Nanobody substitutions against a turtle cystatin domain

The target is a cystatin domain-containing protein from Durocryptodira, a group of turtles. Its binding site combines the N-terminal segment, a helix, and a β-hairpin with neighbouring loops.

Target sequence: MSSMGGWSETLDATRKVQVIADEVKPQLEEKDKKPYPVFVAIKYRSQMVAGTNYLIKVSVSNSNDECVHLKVFQSLPHEKKGPSLTSYETGKTKNDPLEPF

Starting nanobody: QVKLEESGGGLVQAGGSLRLSCAASGRTDSILHSGWFRQTPGKERELVAAINRSGSNTHYADSVKGRFTISRDNAKSTVYLQMNSLKPEDTAVYYCAAGGIDTLSKYWGPGTQVTVSS

Co-folded model of the target and the binder:
């Protein structure tokens, strides 16, 4: 049973969520060893920690429903650090629930 | 904007109980989740407990599990922290925090002191 502690409900991605996704895109491409020319955030959840964790559903294809799920950590603003890709799941679809991992 | 205001802190003997309240005002419909943090001098704030908007999803620090309960009353825009079986190690300033839906930002209360004497 996974912990869902402190996670918000699933919401539509905003422009700010897309910015976060774009900032970690190079980290995903390095870890997954492939480019992602289509990279559109569509859903997200956030978790209250010292800083913020995000789960972001990103659509990666214009032609099918393929998605990746990103887990991203954003430190508090005064630390002046960009977001960090903590983990990710590939092979997801638009209908797969955005569950904590 | 959202304004948060804590109450219920004070001095209590070890083994005792306190109930903290966090009243939210302003654009409270924009609050996505709320939580309690605590801080001792010279240390960073640590998350104690968190709760989502519906109250269906909660989280607790390991050090408080089984002793503290977070809850909410949406009609009053208020979040509570029931603290039972208090220990001297629970002594800290307790801060209410809320995360907004529109800005992904945190709002903080001014804090309330909890002091647990042995």

Numbering is sequential along each chain, not by an antibody scheme. All structures and changes in binding are predictions, not measurements. Each mutant is made from, and compared with, the running best, initially the starting nanobody.

1. How does S34N + G35L in CDR1 fare? Result: It comes out behind in the prediction. Both original residues only graze target M48, and the mutant cannot be placed reliably. Larger side chains may lack room here.

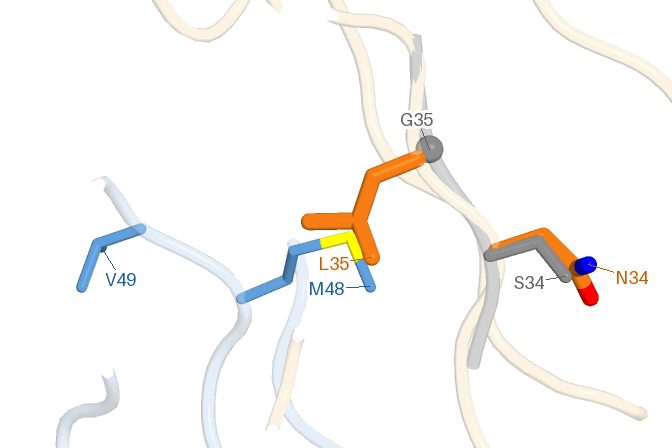
S34N + G35L laid onto the earlier pose near target M48 and V49, with old side chains gray, new ones orange and target residues blue. Dashes in these pictures mark polar contacts in a single prediction; a bond that most other predictions lack is treated as absent in the text.

2. What does A97Y + L104A do to CDR3? Result: The mutant is inferior by the score. A97 rests against target M48, and L104 against target Y44 and Y54. The new pose is uncertain, so crowding at 97 and lost nonpolar surface at 104 are only possible explanations.

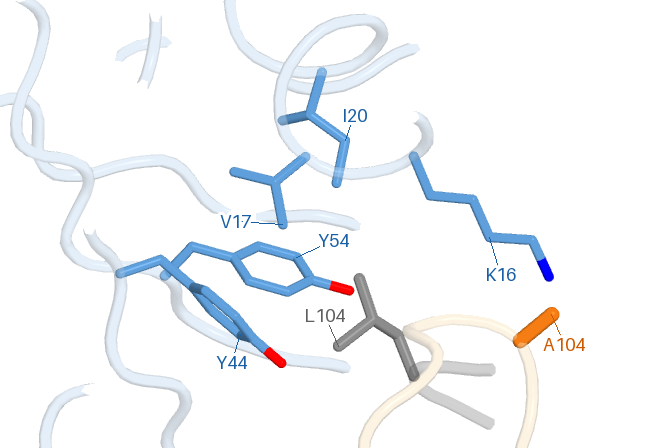
L104A laid onto the earlier pose near target K16, V17, Y44 and Y54.

3. Where does N57L + T103Q rank? Result: Behind in the prediction. N57 in CDR2 contacts target G5 and hydrogen-bonds to the target G6 backbone, while T103 in CDR3 brushes target K16. No dependable pose emerges, but a leucine side chain cannot hydrogen-bond.

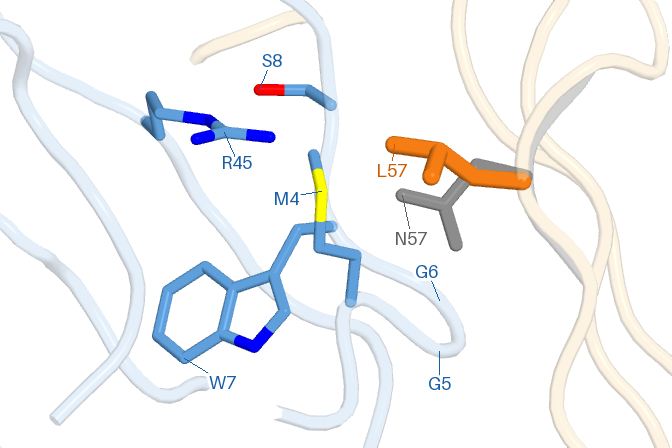
N57L laid onto the earlier pose near target G5 and G6.

4. How does H33T + H59R compare? Result: By the score it is inferior. H33 in CDR1 lies against target S8 and M48 and hydrogen-bonds to target S46; H59 in CDR2 meets target G5. Threonine may be too short to replace histidine, though the mutant's placement is unresolved.

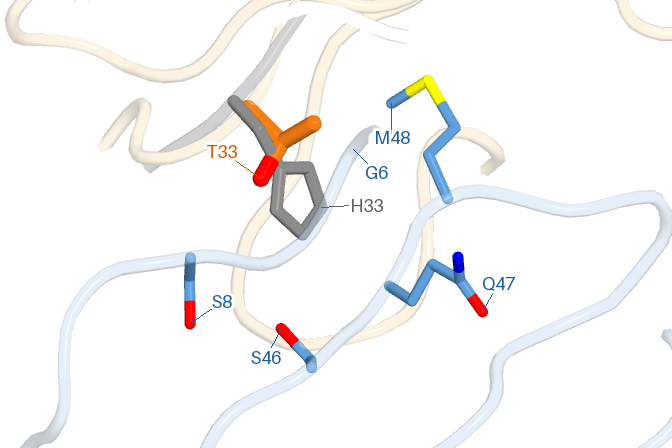
H33T laid onto the earlier pose near target S8, S46 and M48.

5. What follows from N57S + K106Y? Result: It comes out ahead in the prediction and becomes the running best. S57 keeps the hydrogen bond to target G6. In CDR3, Y106 retains lysine's contact with target M48 and bond to the target G51 backbone, and adds packing against target L76. An aromatic ring plausibly suits this nonpolar patch, but neither substitution is tested alone.

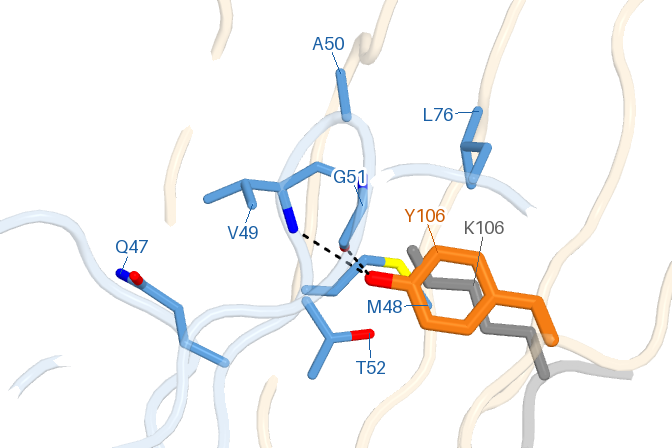
K106Y beside target M48, G51 and L76.

6. How does G35A + D102F fare? Result: The prediction puts it behind. G35 skims target M48, and D102 in CDR3 skims target T14 and K16. With no trustworthy new pose, these faint contacts do not explain the loss.

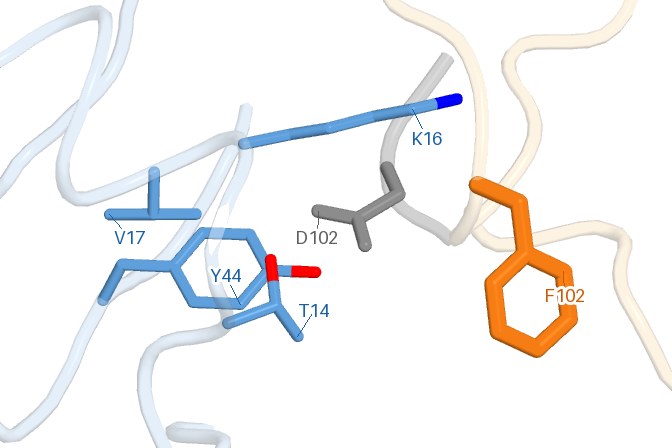
D102F laid onto the earlier pose near target T14 and K16.

7. What is the effect of L32A + A50Y? Result: An inferior score. L32 in CDR1 covers target S8 and L11, and binder A50 in CDR2 sits against target M48. The mutant's pose is unclear; alanine may leave a gap, or tyrosine may crowd the methionine.

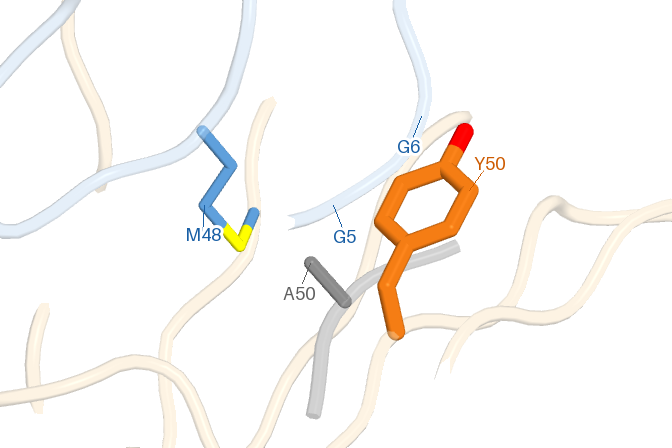
A50Y near target G5, G6 and M48.

8. Where does I51A + S57F in CDR2 land? Result: It comes out behind in the prediction, with no reliable pose. Binder I51 has no lasting target contact but may support the fold. Phenylalanine lacks the hydroxyl with which S57 can bond to target G6.

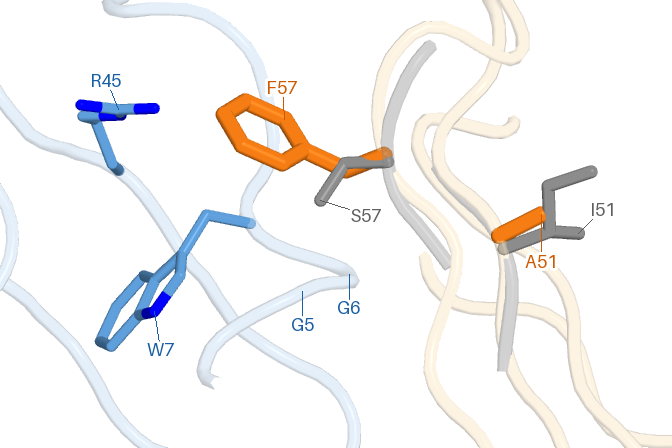
I51A + S57F near target G5, G6 and W7.

9. How does S57Y + Y106D compare? Result: It is far inferior by the score, and its placement is uncertain. Tyrosine may be too long to reproduce the S57 bond to target G6, while aspartate puts a charge where Y106 meets nonpolar target M48 and L76.

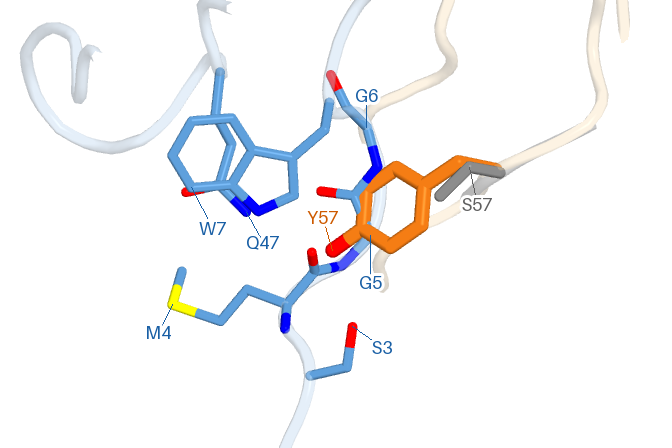
S57Y laid onto the earlier pose near target G5 and G6.

10. What does G99F + D102S do to CDR3? Result: It comes out far ahead in the prediction and is carried forward as the running best. Whereas G99 only grazes target M48, F99 packs against target T52 and Y54. S102 remains at the fringe, near target K16. H33 gains a bond to the target S46 backbone, and H59 leaves target G5. The ring probably fills vacant space, although serine may contribute too.

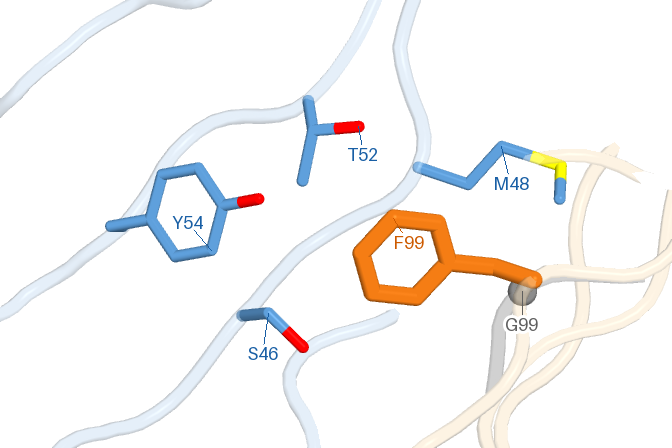
G99F beside target M48, T52 and Y54.

11. How does H33P + L104I fare? Result: Far behind in the prediction, without a dependable pose. H33 bonds to both the side chain and backbone of target S46, which proline cannot do. L104 now lies against target K16 and V17, where isoleucine's different branching might also matter.

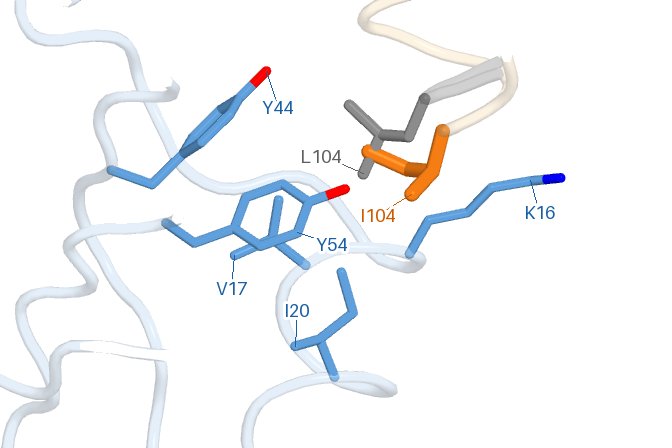
L104I near target K16, V17, Y44 and Y54.

12. Where does S34D + F99P rank? Result: By the score it is far inferior. D34, like serine, hardly reaches target M48. P99 contacts that methionine instead of target T52 and Y54, and the binder's W108 loses target L76. L104 moves onto target Y44 and Y54, apparently without making up the loss.

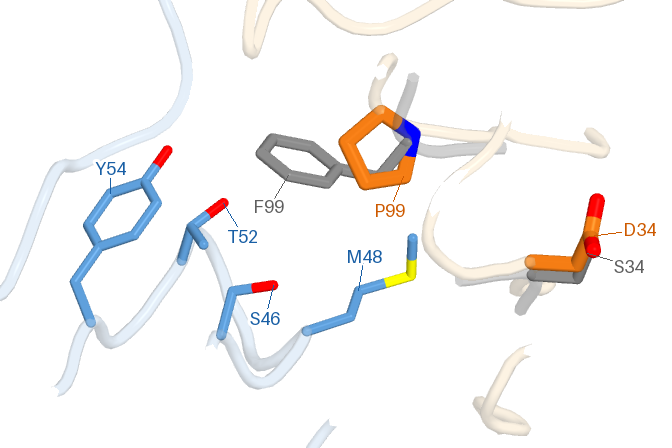
S34D + F99P near target M48, T52 and Y54.

13. What follows from S102Q + T103K? Result: It comes out about level in the prediction, and the running best stays. Q102 remains marginal to target K16, while K103 now packs against it. Like charges may offset the added contact, as may I101 losing target L11.

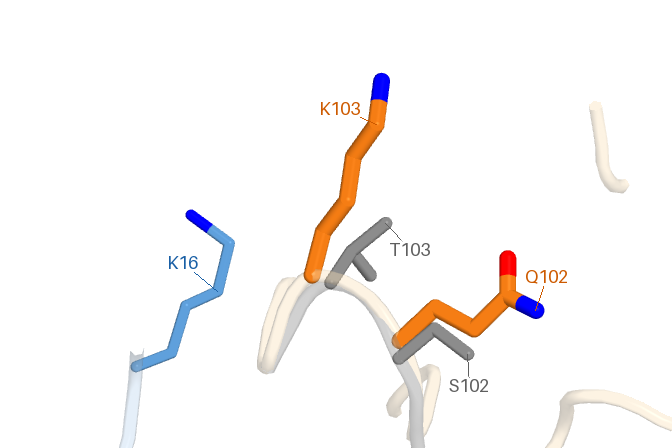
S102Q + T103K beside target K16.

14. How does F99I + L104K compare? Result: It is inferior by the score. I99 meets target M48 rather than T52 and Y54, suggesting that nonpolar character alone cannot replace the ring. K104 abandons target K16 and V17 and only brushes target P77, so it could share the blame.

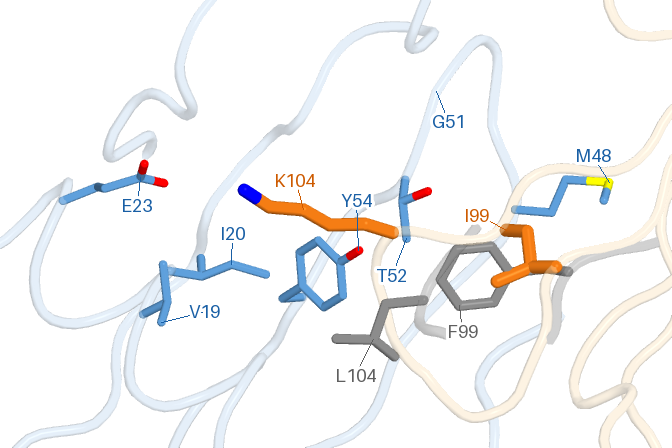
F99I + L104K near target I20, M48, T52 and Y54.

15. What is the effect of S57T + T103S? Result: The score is essentially unchanged, so neither substitution is kept. T57 preserves the bond to target G6 and adds contact with target G5; S103, like threonine, skims target K16. Either small hydroxyl side chain seems acceptable at 57.

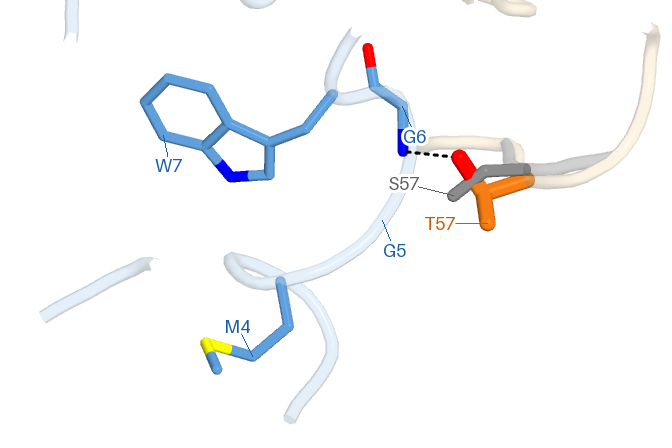
S57T beside target G5 and G6.

16. How does T58F + F99D fare? Result: The prediction places it far behind. In CDR2, F58 loses threonine's backbone-to-backbone bond with target G6. D99 only grazes target M48 and T52, leaving target Y54. H59 gains hydrogen bonds, but H33 loses one to target S46. Short, charged aspartate seems a poor substitute for aromatic packing.

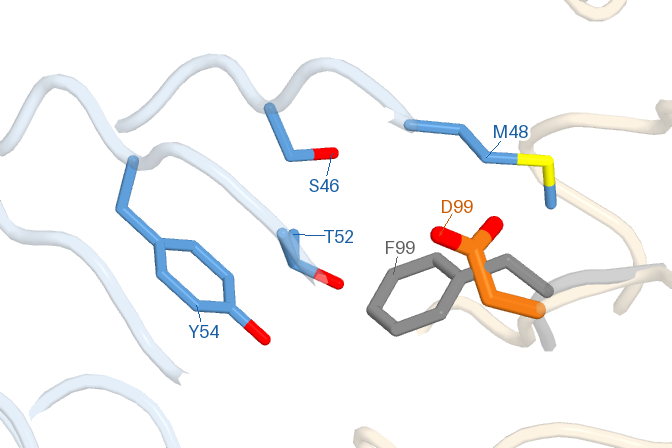
F99D near target M48, T52 and Y54.

17. Where does H33D + R53G land? Result: It is far inferior by the score. D33 makes only faint contacts and no hydrogen bonds to target S46. In CDR2, G53 gives up arginine's salt bridge with target E9, and L32 also loses target S8 and L11. Any of these losses could contribute.

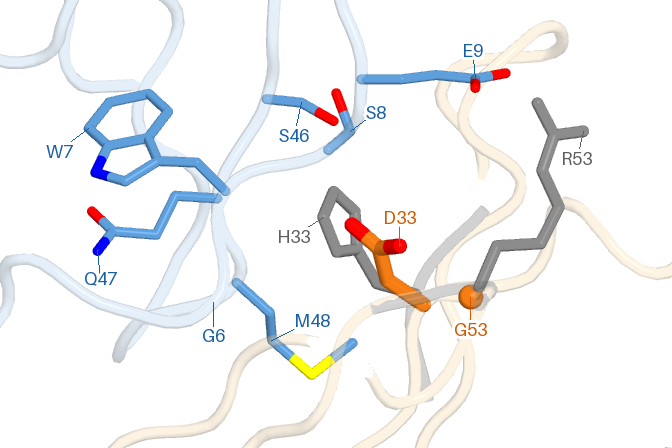
H33D + R53G near target S8, E9, S46 and M48.

18. What does I101W + T103D do to CDR3? Result: It comes out roughly even in the prediction and is not kept. W101 trades isoleucine's packing on target L11 for a hydrogen bond from its own backbone to target Y44. D103 still only brushes target K16, despite its opposite charge. This stretch appears tolerant.

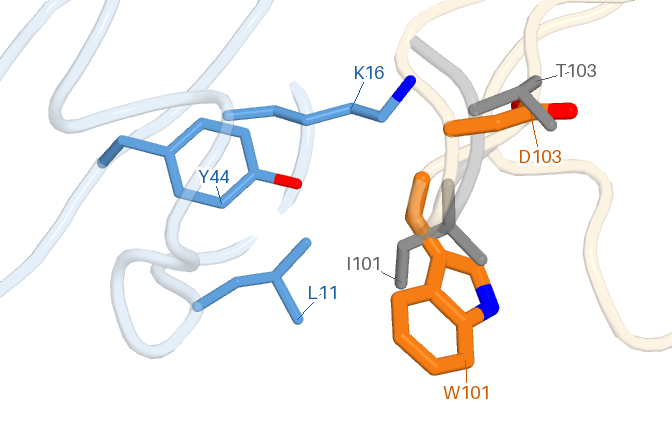
I101W + T103D near target L11, K16 and Y44.

19. How does S57V + Y106N compare? Result: It comes out far behind in the prediction and cannot be placed reliably. Valine lacks a hydroxyl for target G6. Asparagine is probably too small to replace Y106, which covers target M48, G51 and L76 and hydrogen-bonds to target G51 and T52.

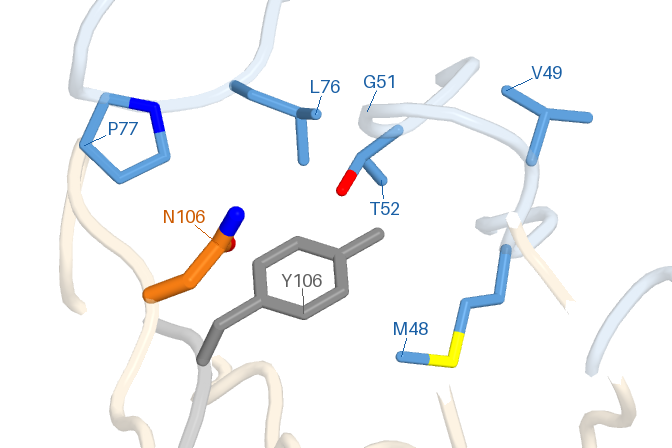
Y106N near target M48, G51, T52 and L76.

The overall best is mutant 10, carrying N57S + G99F + D102S + K106Y. It is far superior to the starting nanobody by the score, and its interface is predicted with confidence.

Final nanobody: QVKLEESGGGLVQAGGSLRLSCAASGRTDSILHSGWFRQTPGKERELVAAINRSGSSTHYADSVKGRFTISRDNAKSTVYLQMNSLKPEDTAVYYCAAFGISTLSYYWGPGTQVTVSS

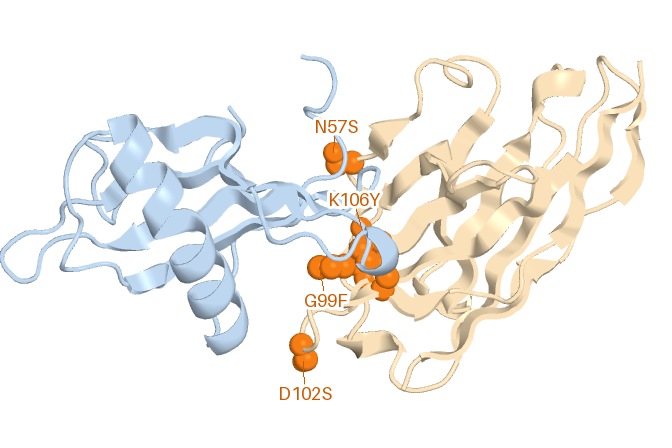
The final complex, with the target pale blue, the binder pale orange and side chains that differ from the start as orange spheres.

The predictions favor a binder that surrounds target M48, here using H33, framework F37 and L47, A50 and Y106. They favor aromatic side chains at binder 99, against target T52 and Y54, and at 106, reaching target L76. Leucines at 32 and 104 add packing beside target L11 and V17.

The favored polar contacts are H33 to target S46, R53 to target E9, and serine or threonine at 57, together with the T58 backbone, to target G6. Binder positions 101 to 103 tolerate several replacements.

The predictions argue against replacing H33 or either aromatic ring, placing bulky or nonpolar residues at 57, and enlarging binder positions 35, 50 or 97. Because every mutant pairs two substitutions, these preferences for individual positions remain inferences.